The target was a crAss001_48 related protein from Gammaproteobacteria, possibly a single domain of it.

Target sequence: MTQHYVGSKIIEAWPAQKGGVDGYSVKYADGYISWSPKEVFEAAYIPLGHIGHLPPHVQRMVGELEQLNDKISKLGTFQGTDIYASLSDDERADLDAQGKCMVGYWNALLSRVDRARAEYERPVLTDADAQADLTGGPLPDHSSRHHVDP

Its binding site was a largely helical surface with a loop at one edge. The starting design, an 88-residue minibinder, lay against it with two helices.

Starting design: QDEEEEEEERRRVYYENYYRFRRKMQAKFRKFRRDNDGDDDDDDDDDDDDFIMFLQLFFKAQKRFKRRAEENGGSEFTDEELDEILRQ

Predicted structure:
């Protein structure tokens, strides 16, 4: 007997060609490496940047935020379509209410993610300055948020 | 060797720009929410129309950011450049 499951996972991947075709190499937890065509991979995964320096719960918060951001963007795109215009008033009202909730959620989660990342990236601001010192490069303007995972 | 280092630096700058952009977008949402608090005289229907416009700004601004970041070649955006991206 089978049933459907839904999940989400964070994977490590990098651009790579296979037989001249653009795509991504994907590394799984067991060390197995597969390859996926660009369009297939980008339909399924959202880039998070480099997050390996963050603890797993913060990594999950980062992923949650970017997935939510993507869903909000897709809803905004849909609201400009003829299909949306053809919906009933109740259907449109429900989608609009969903959008309000999602952006409110995004607002709160973004603050939580920024705070959580700062705990592990305050040294990143200092590390960027220290790396610049070690390499002899000029120190950057320190107003900017720092090194973040691609 | 230097190729990888340059690519990592471009990626680092991209995400720094992105987080600054995202913070500015959050500020714009918080201002929108304050300006459109439905406690006033107006009915909630006007708030819904304005909110739909904000959602489309959300999508369009992110598209503009991605495009400008690609054109930018890994340079840091100024606050004025980020504000311009969010303005339209």
């Amino acid at each position: 007997m089978t049933q459907h499951y839904v999940g989400s996972k964070i994977i490590e991947a990098w651009p790579a060609q296979k037989g001249g075709v653009d795509g991504y190499s994907v590394k799984y937890a067991d060390g197995y490496i597969s390859w996926s065509p660009k369009e297939v991979f980008e339909a399924a995964y959202i880039p998070l940047g480099h997050i390996g320096h963050l603890p797993p719960h913060v990594q999950r918060m980062v992923g949650e935020l970017e997935q939510l951001n993507d869903k909000i963007s897709k809803l905004g795109t849909f609201q400009g379509t003829d299909i949306y215009a053809s919906l009933s008033d109740d259907e449109r009202a429900d989608l609009d209410a969903q959008g309000k909730c999602m952006v409110g959620y995004w607002n709160a989660l973004l603050s939580r993610v920024d705070r959580a990342r700062a705990e592990y990236e305050r040294p990143v601001l200092t590390d960027a300055d220290a790396q610049a010192d070690l390499t002899g490069g000029p120190l950057p303007d320190h107003s900017s948020r720092h090194h973040v995972d691609p | 060797q230097d190729e990888e280092e340059e690519e990592e630096e471009r990626r680092r700058v991209y995400y720094e720009n992105y987080y600054r952009f995202r913070r500015k977008m959050q500020a714009k949402f918080r201002k929108f929410r304050r300006d459109n608090d439905g406690d006033d005289d107006d009915d909630d229907d006007d708030d819904d129309d304005d909110f739909i416009m904000f959602l489309q700004l959300f999508f369009k601004a992110q598209k503009r950011f991605k495009r400008r970041a690609e054109e930018n070649g890994g340079s840091e955006f100024t606050d004025e450049e980020l504000d311009e991206i969010l303005r339209q």

All structures and binding effects described here were predicted, and none was measured. Each variant was made from the best design so far, called the parent. Throughout, edited residues belong to the binder and the residues they contact belong to the target.

The first variant paired R11H with Y15F in helix 1. R11 had no lasting contact, while Y15 lay against the target's L48 and G49 and hydrogen-bonded to the G49 backbone. In terms of predicted binding, the pair was neither a gain nor a loss, and the parent stayed. H11 touched nothing consistently, and F15 packed against P47, L48 and G49, perhaps making up for the lost hydrogen bond.

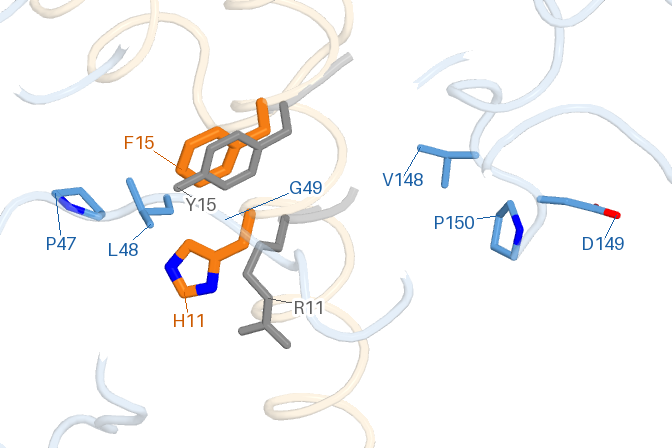
Y15F and R11H near the target's P47, L48 and G49, with old side chains gray, new ones orange and target residues blue. These views use one predicted model apiece and draw its polar contacts as dashes; the text follows the consensus of the predictions, so the two can differ.

R23Y in helix 1 came with L55E in helix 2. R23 had formed a salt bridge with D114, and L55 had only grazed I72, G76, Q79, G99 and V103. Together they were a large predicted loss for binding. No reliable complex emerged, so there were no new contacts to interpret, and neither edit could be blamed alone.

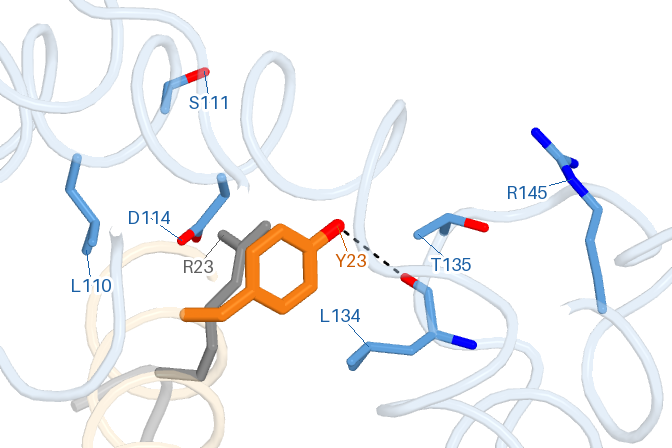
R23Y beside the target's L110, S111 and D114.

R20Q and R23L changed two helix 1 arginines, one without a lasting contact and one paired with D114. Carrying both, the binder formed a weaker modelled interaction than the parent. Q20 stayed clear of the target, and L23 rested against D114. Putting a hydrocarbon beside that carboxylate may have been costly, although several other contacts also rearranged.

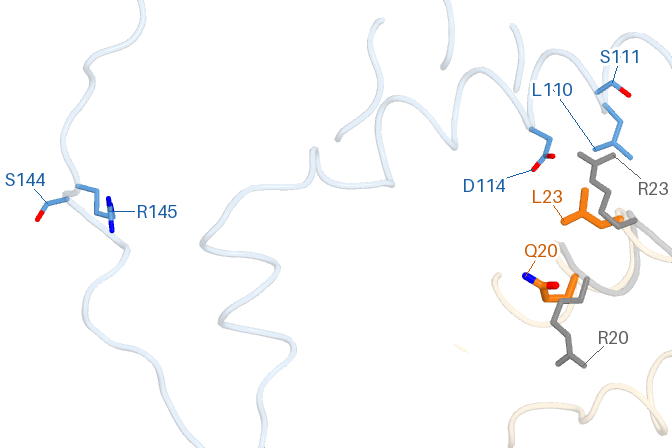
R23L and R20Q, with the target's L110, S111 and D114.

E16N and Q26H followed, also in helix 1. E16 had no regular partner, whereas Q26 packed against W106 and L110 and hydrogen-bonded to S111 and to both the side chain and backbone of N107. The variant's predicted affinity sank far below the parent's. The binder found no dependable placement, and Q26H, which disturbed so many contacts, was the likelier cause.

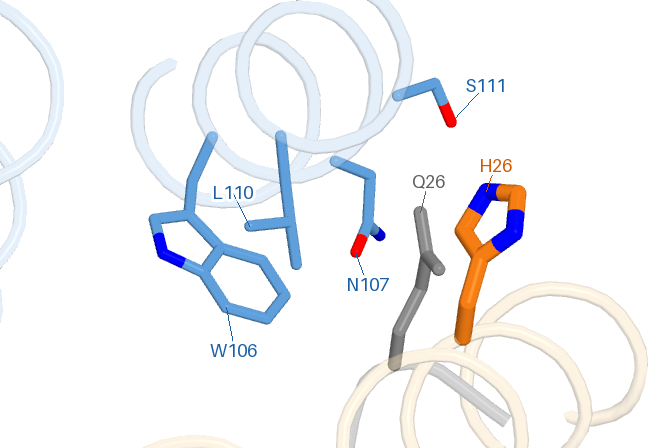
Q26H among the target's W106, N107, L110 and S111.

R20K was then combined with L55E, altering an arginine without target partners and the loosely seated leucine of helix 2. The variant's computed affinity seemed about the same as the parent's, and it was not kept. K20 remained unengaged, but the binder shifted, and E55 hydrogen-bonded to Q79 and packed against G99. Glutamate could evidently be accommodated here, suggesting that the earlier loss came from R23Y or from that particular pairing.

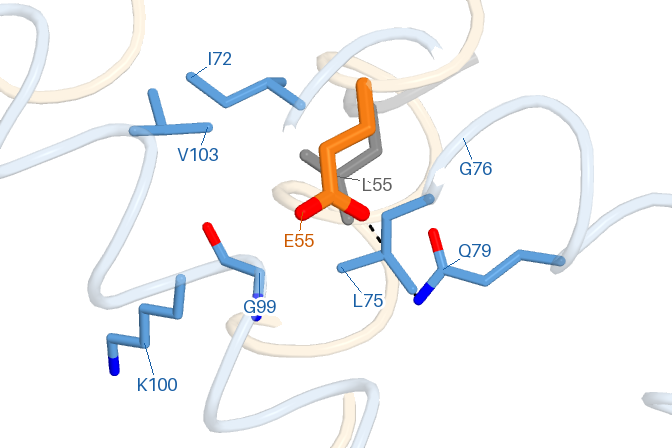
L55E with the target's I72, G76, Q79, G99 and V103.

Q26H was next made alone, again replacing the glutamine that bonded to N107 and S111. In terms of predicted binding, it was a large step backward. Once more no reliable complex formed, so this edit was sufficient to explain the loss seen with E16N. Glutamine's flexible amide can donate and accept hydrogen bonds at once, in a geometry that a rigid histidine ring probably could not reproduce.

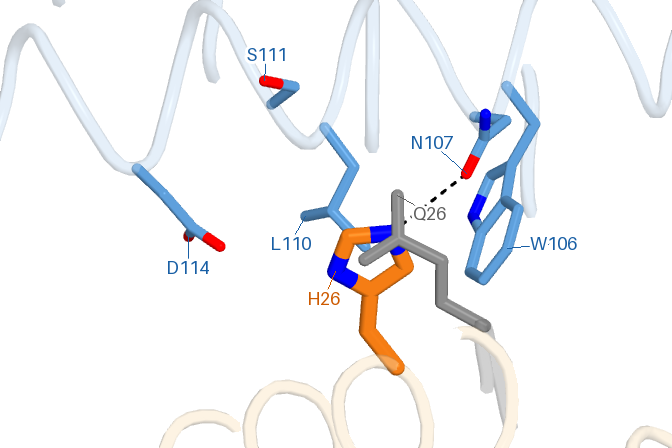
Q26H near the target's W106, N107, L110, S111 and D114.

R23H placed histidine where arginine had paired with D114. The edit was predicted to be binding-neutral, leaving the parent in place. H23 packed against D114 and hydrogen-bonded to it, while the binder's R22 lost its own salt bridge there. A compact polar partner for D114 apparently served about as well as a charged one.

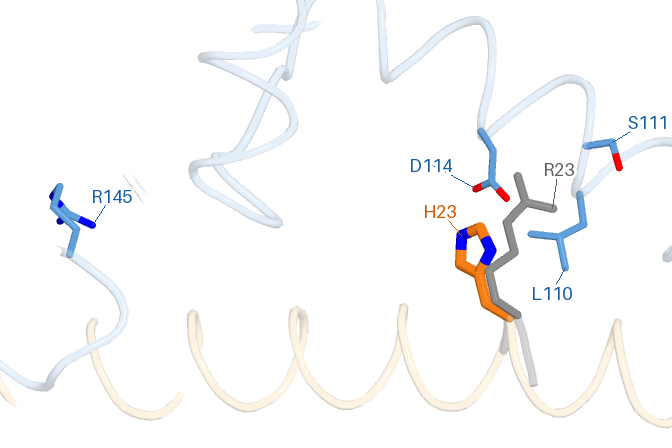
R23H beside the target's L110, S111 and D114.

R12F changed a helix 1 residue that had no persistent target contact. Carrying it, the binder formed a modelled interaction that roughly matched the parent's, and the edit was dropped. F12 found no partner either, so the added hydrophobic surface presumably had nothing to bury itself against.

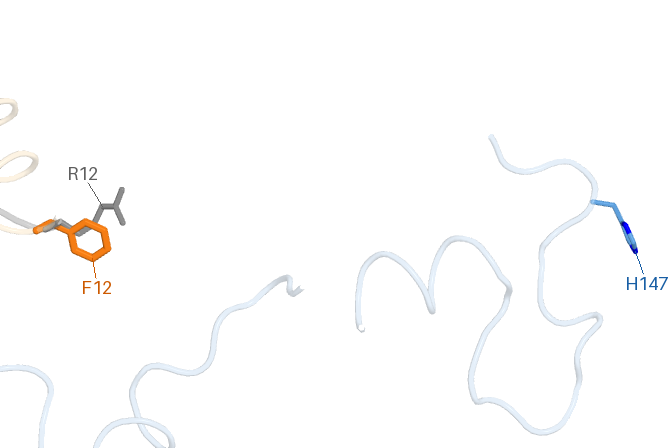
R12F with the target's H147.

Y18D replaced a helix 1 tyrosine that packed against E66 and hydrogen-bonded to it. The variant's predicted affinity fell far below the parent's. D18 put a negative charge close to E66, the binder shifted, and its R22 lost the salt bridge to D114. Repulsion between the two carboxylates was the likely cause, compounded by losing the tyrosine's contacts.

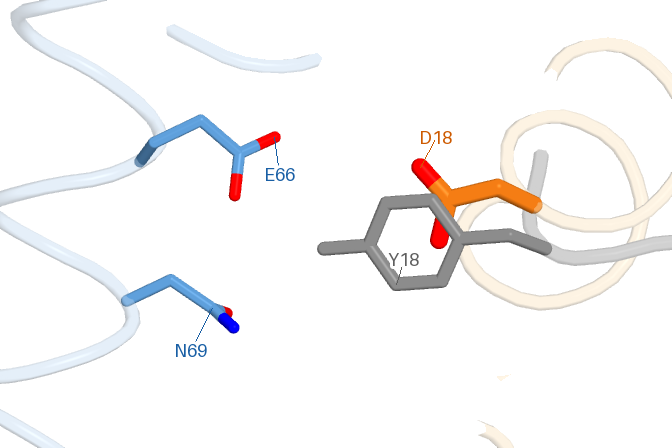
Y18D near the target's E66 and N69.

Y18R and R22L changed neighboring turns of helix 1. Y18 had bonded to E66, and R22 had formed salt bridges with E66 and D114 while lying against L110. The variant's computed affinity appeared higher, and it became the parent. R18 now paired with E66, L22 packed against L110, and the binder's Y19 gained contacts with L65, L110 and V113. The pair plausibly divided the work, with a charge facing the acid and a hydrocarbon facing the hydrophobic patch, but neither edit was tested alone.

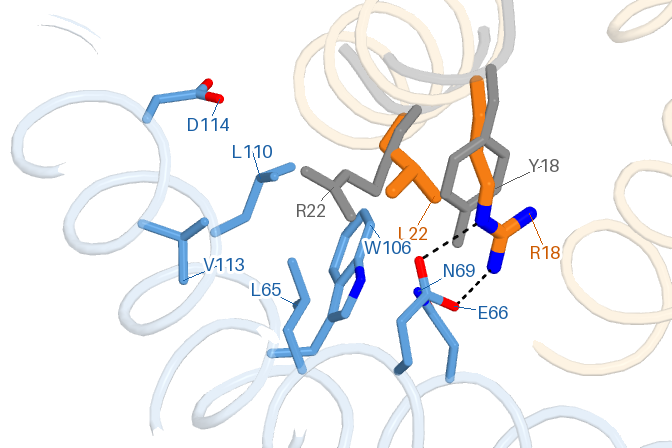
R22L and Y18R with the target's L65, E66, L110, V113 and D114.

F51V shrank a helix 2 residue that covered G99, K100 and V103. In terms of predicted binding, it was neither a gain nor a loss, and it was not retained. V51 touched only K100, and the binder's D48 lost its salt bridge to that lysine. The binder's L55 took over the packing against G99 and V103, which may have compensated.

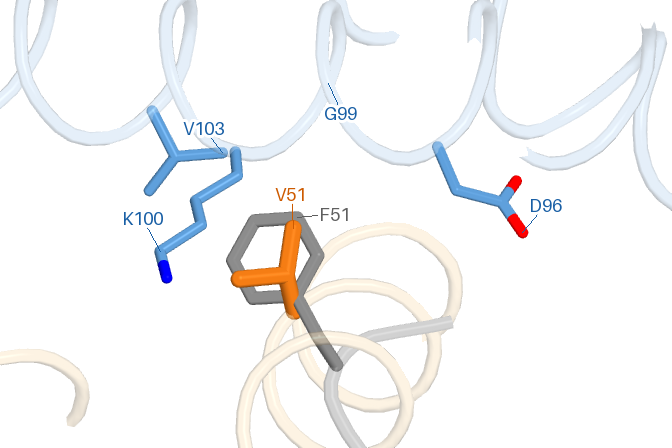
F51V beside the target's D96, G99, K100 and V103.

R12I and Q26I replaced an unengaged arginine and the glutamine bonded to N107 and S111. The pair was a large predicted loss for binding, with no trustworthy placement on the target. Isoleucine cannot make side-chain hydrogen bonds, and position 12 had tolerated phenylalanine, so Q26I was the likelier cause, though it was not isolated.

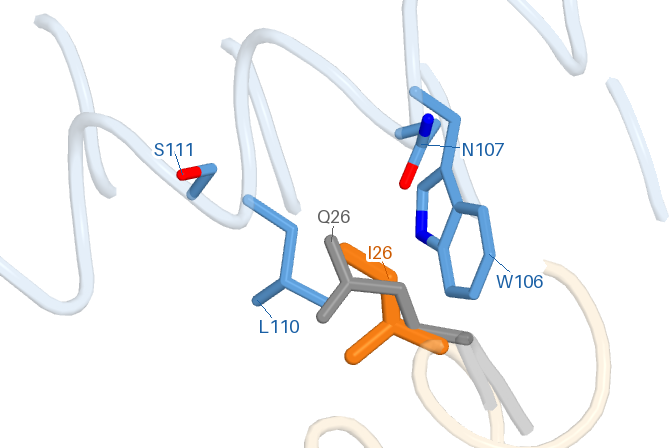
Q26I among the target's W106, N107, L110 and S111.

F59A removed a helix 2 ring that rested against S73 and T77. Carrying it, the binder formed a stronger modelled interaction, and this variant became the parent. A59 packed against S73 and G76, and the binder's I52 reached Q79, although its Q62 lost a hydrogen bond to S73. A methyl group may have let the helix settle more snugly against these small target residues.

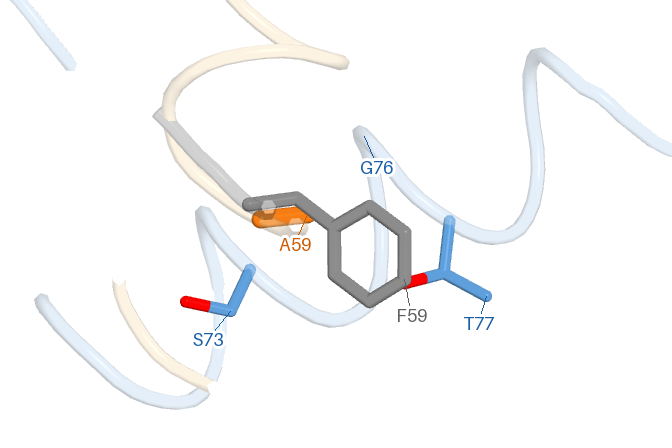
F59A with the target's S73, G76 and T77.

E7W put a large ring early in helix 1, where glutamate had made no lasting contact. The variant's predicted affinity stayed about level, so the parent remained. W7 also found no partner, and a new contact between the binder's R11 and the target's H50 brought no evident benefit.

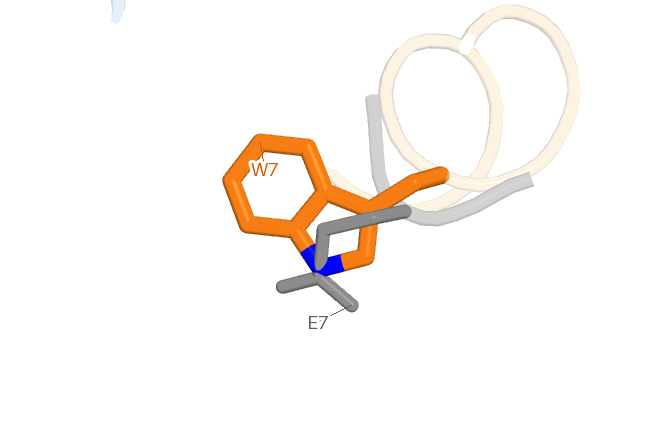
E7W, with no target residue close enough to be drawn.

D48N and F51V altered two helix 2 residues, the aspartate paired with K100 and the ring covering G99, K100 and V103. The variant's computed affinity seemed about the same as the parent's, and neither edit was kept. N48 only brushed D96 and V51 touched K100, while the binder's F54 and L55 packed against V103. Neighbors again appeared to fill in, and the salt bridge looked dispensable.

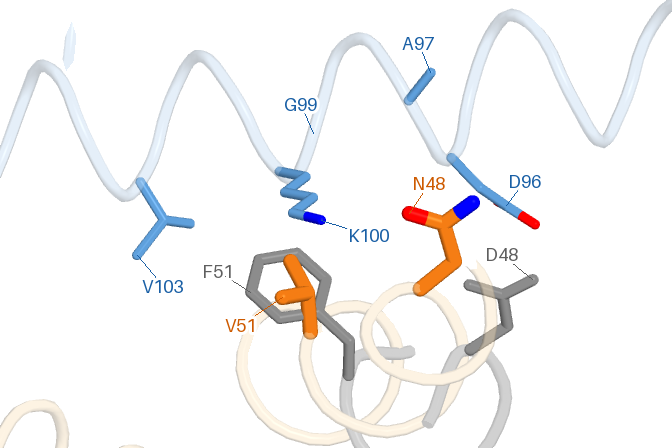
F51V and D48N near the target's D96, G99, K100 and V103.

Y15Q came with Q26M. In this parent, Y15 packed against L48 and G49 and bonded to the backbones of P47 and G49, while Q26 still held N107 and S111. In terms of predicted binding, the pair was a step backward. Q15 bonded to the H50 backbone, and M26 kept the packing against W106 and L110 but none of the hydrogen bonds. Their loss fitted the other results at position 26, though Y15Q may have contributed.

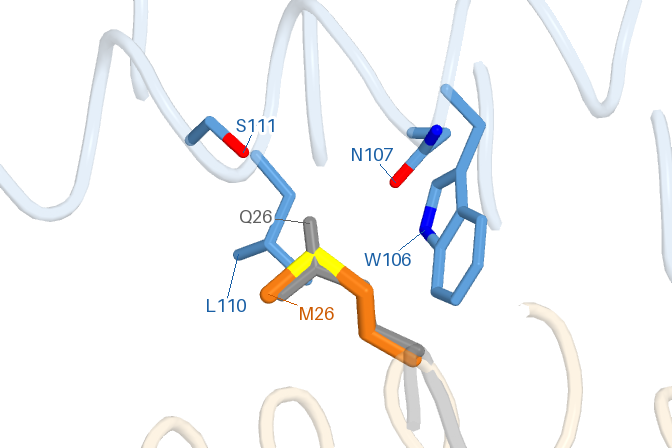
Q26M among the target's W106, N107, L110 and S111.

Y14W and Y15T changed adjacent tyrosines, the first without a lasting contact and the second lying along the target's P47 to G49 loop. Together they were a predicted gain for binding, and the variant became the parent. W14 packed against P47 and G49, T15 bonded to the H50 backbone, and the binder's E8, R11 and R12 all touched H50. The smaller threonine may have let the loop approach while tryptophan supplied the packing, but their contributions could not be separated.

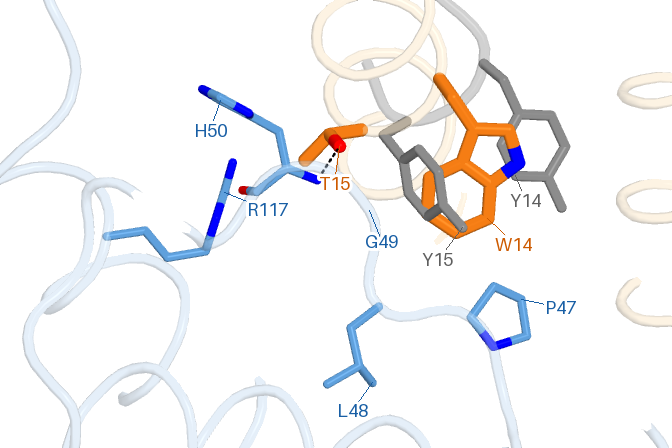
Y15T and Y14W with the target's P47, L48, G49 and H50.

R11V replaced an arginine that now lay against H50. Carrying it, the binder formed a modelled interaction about equal to the parent's, and the edit was not kept. V11 packed against G49 and H50, while the binder's E8 lost touch with H50. This contact probably did not depend on a charge.

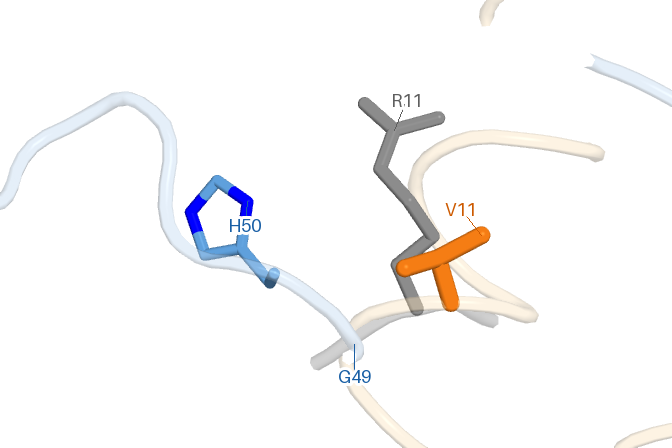
R11V beside the target's G49 and H50.

The best design overall carried Y14W, Y15T, Y18R, R22L and F59A. It was predicted to bind far better than the start, with a confidently modelled interface.

Final design: QDEEEEEEERRRVWTENRYRFLRKMQAKFRKFRRDNDGDDDDDDDDDDDDFIMFLQLFAKAQKRFKRRAEENGGSEFTDEELDEILRQ

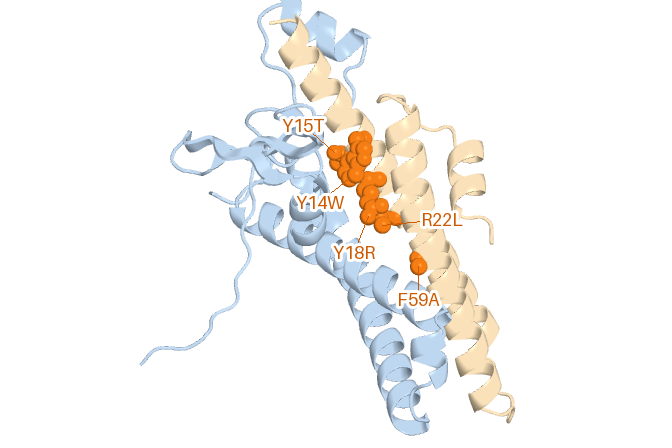
The final complex, with the target pale blue, the binder pale orange and side chains that differ from the start as orange spheres.

For this target, the predictions favored an interface centered on helix 1, with glutamine at binder position 26 bonding to N107 and S111. Every variant that replaced it fared worse. They favored arginine at 18 facing E66 together with leucine at 22 against L110, and arginine or histidine at 23 for D114. At the target's loop, the preferred pairing was a large aromatic at 14 and a small polar residue at 15. The binder's Y19, M25, F29 and R30 also contacted the target's helices, but were never varied.

On helix 2, the predictions favored a small side chain at 59, opposite S73 and G76, while positions 48, 51 and 55 tolerated change. They argued against an acid at 18 and, less firmly, against leucine or tyrosine at 23. Large hydrophobic residues offered no predicted benefit where they had nothing to touch.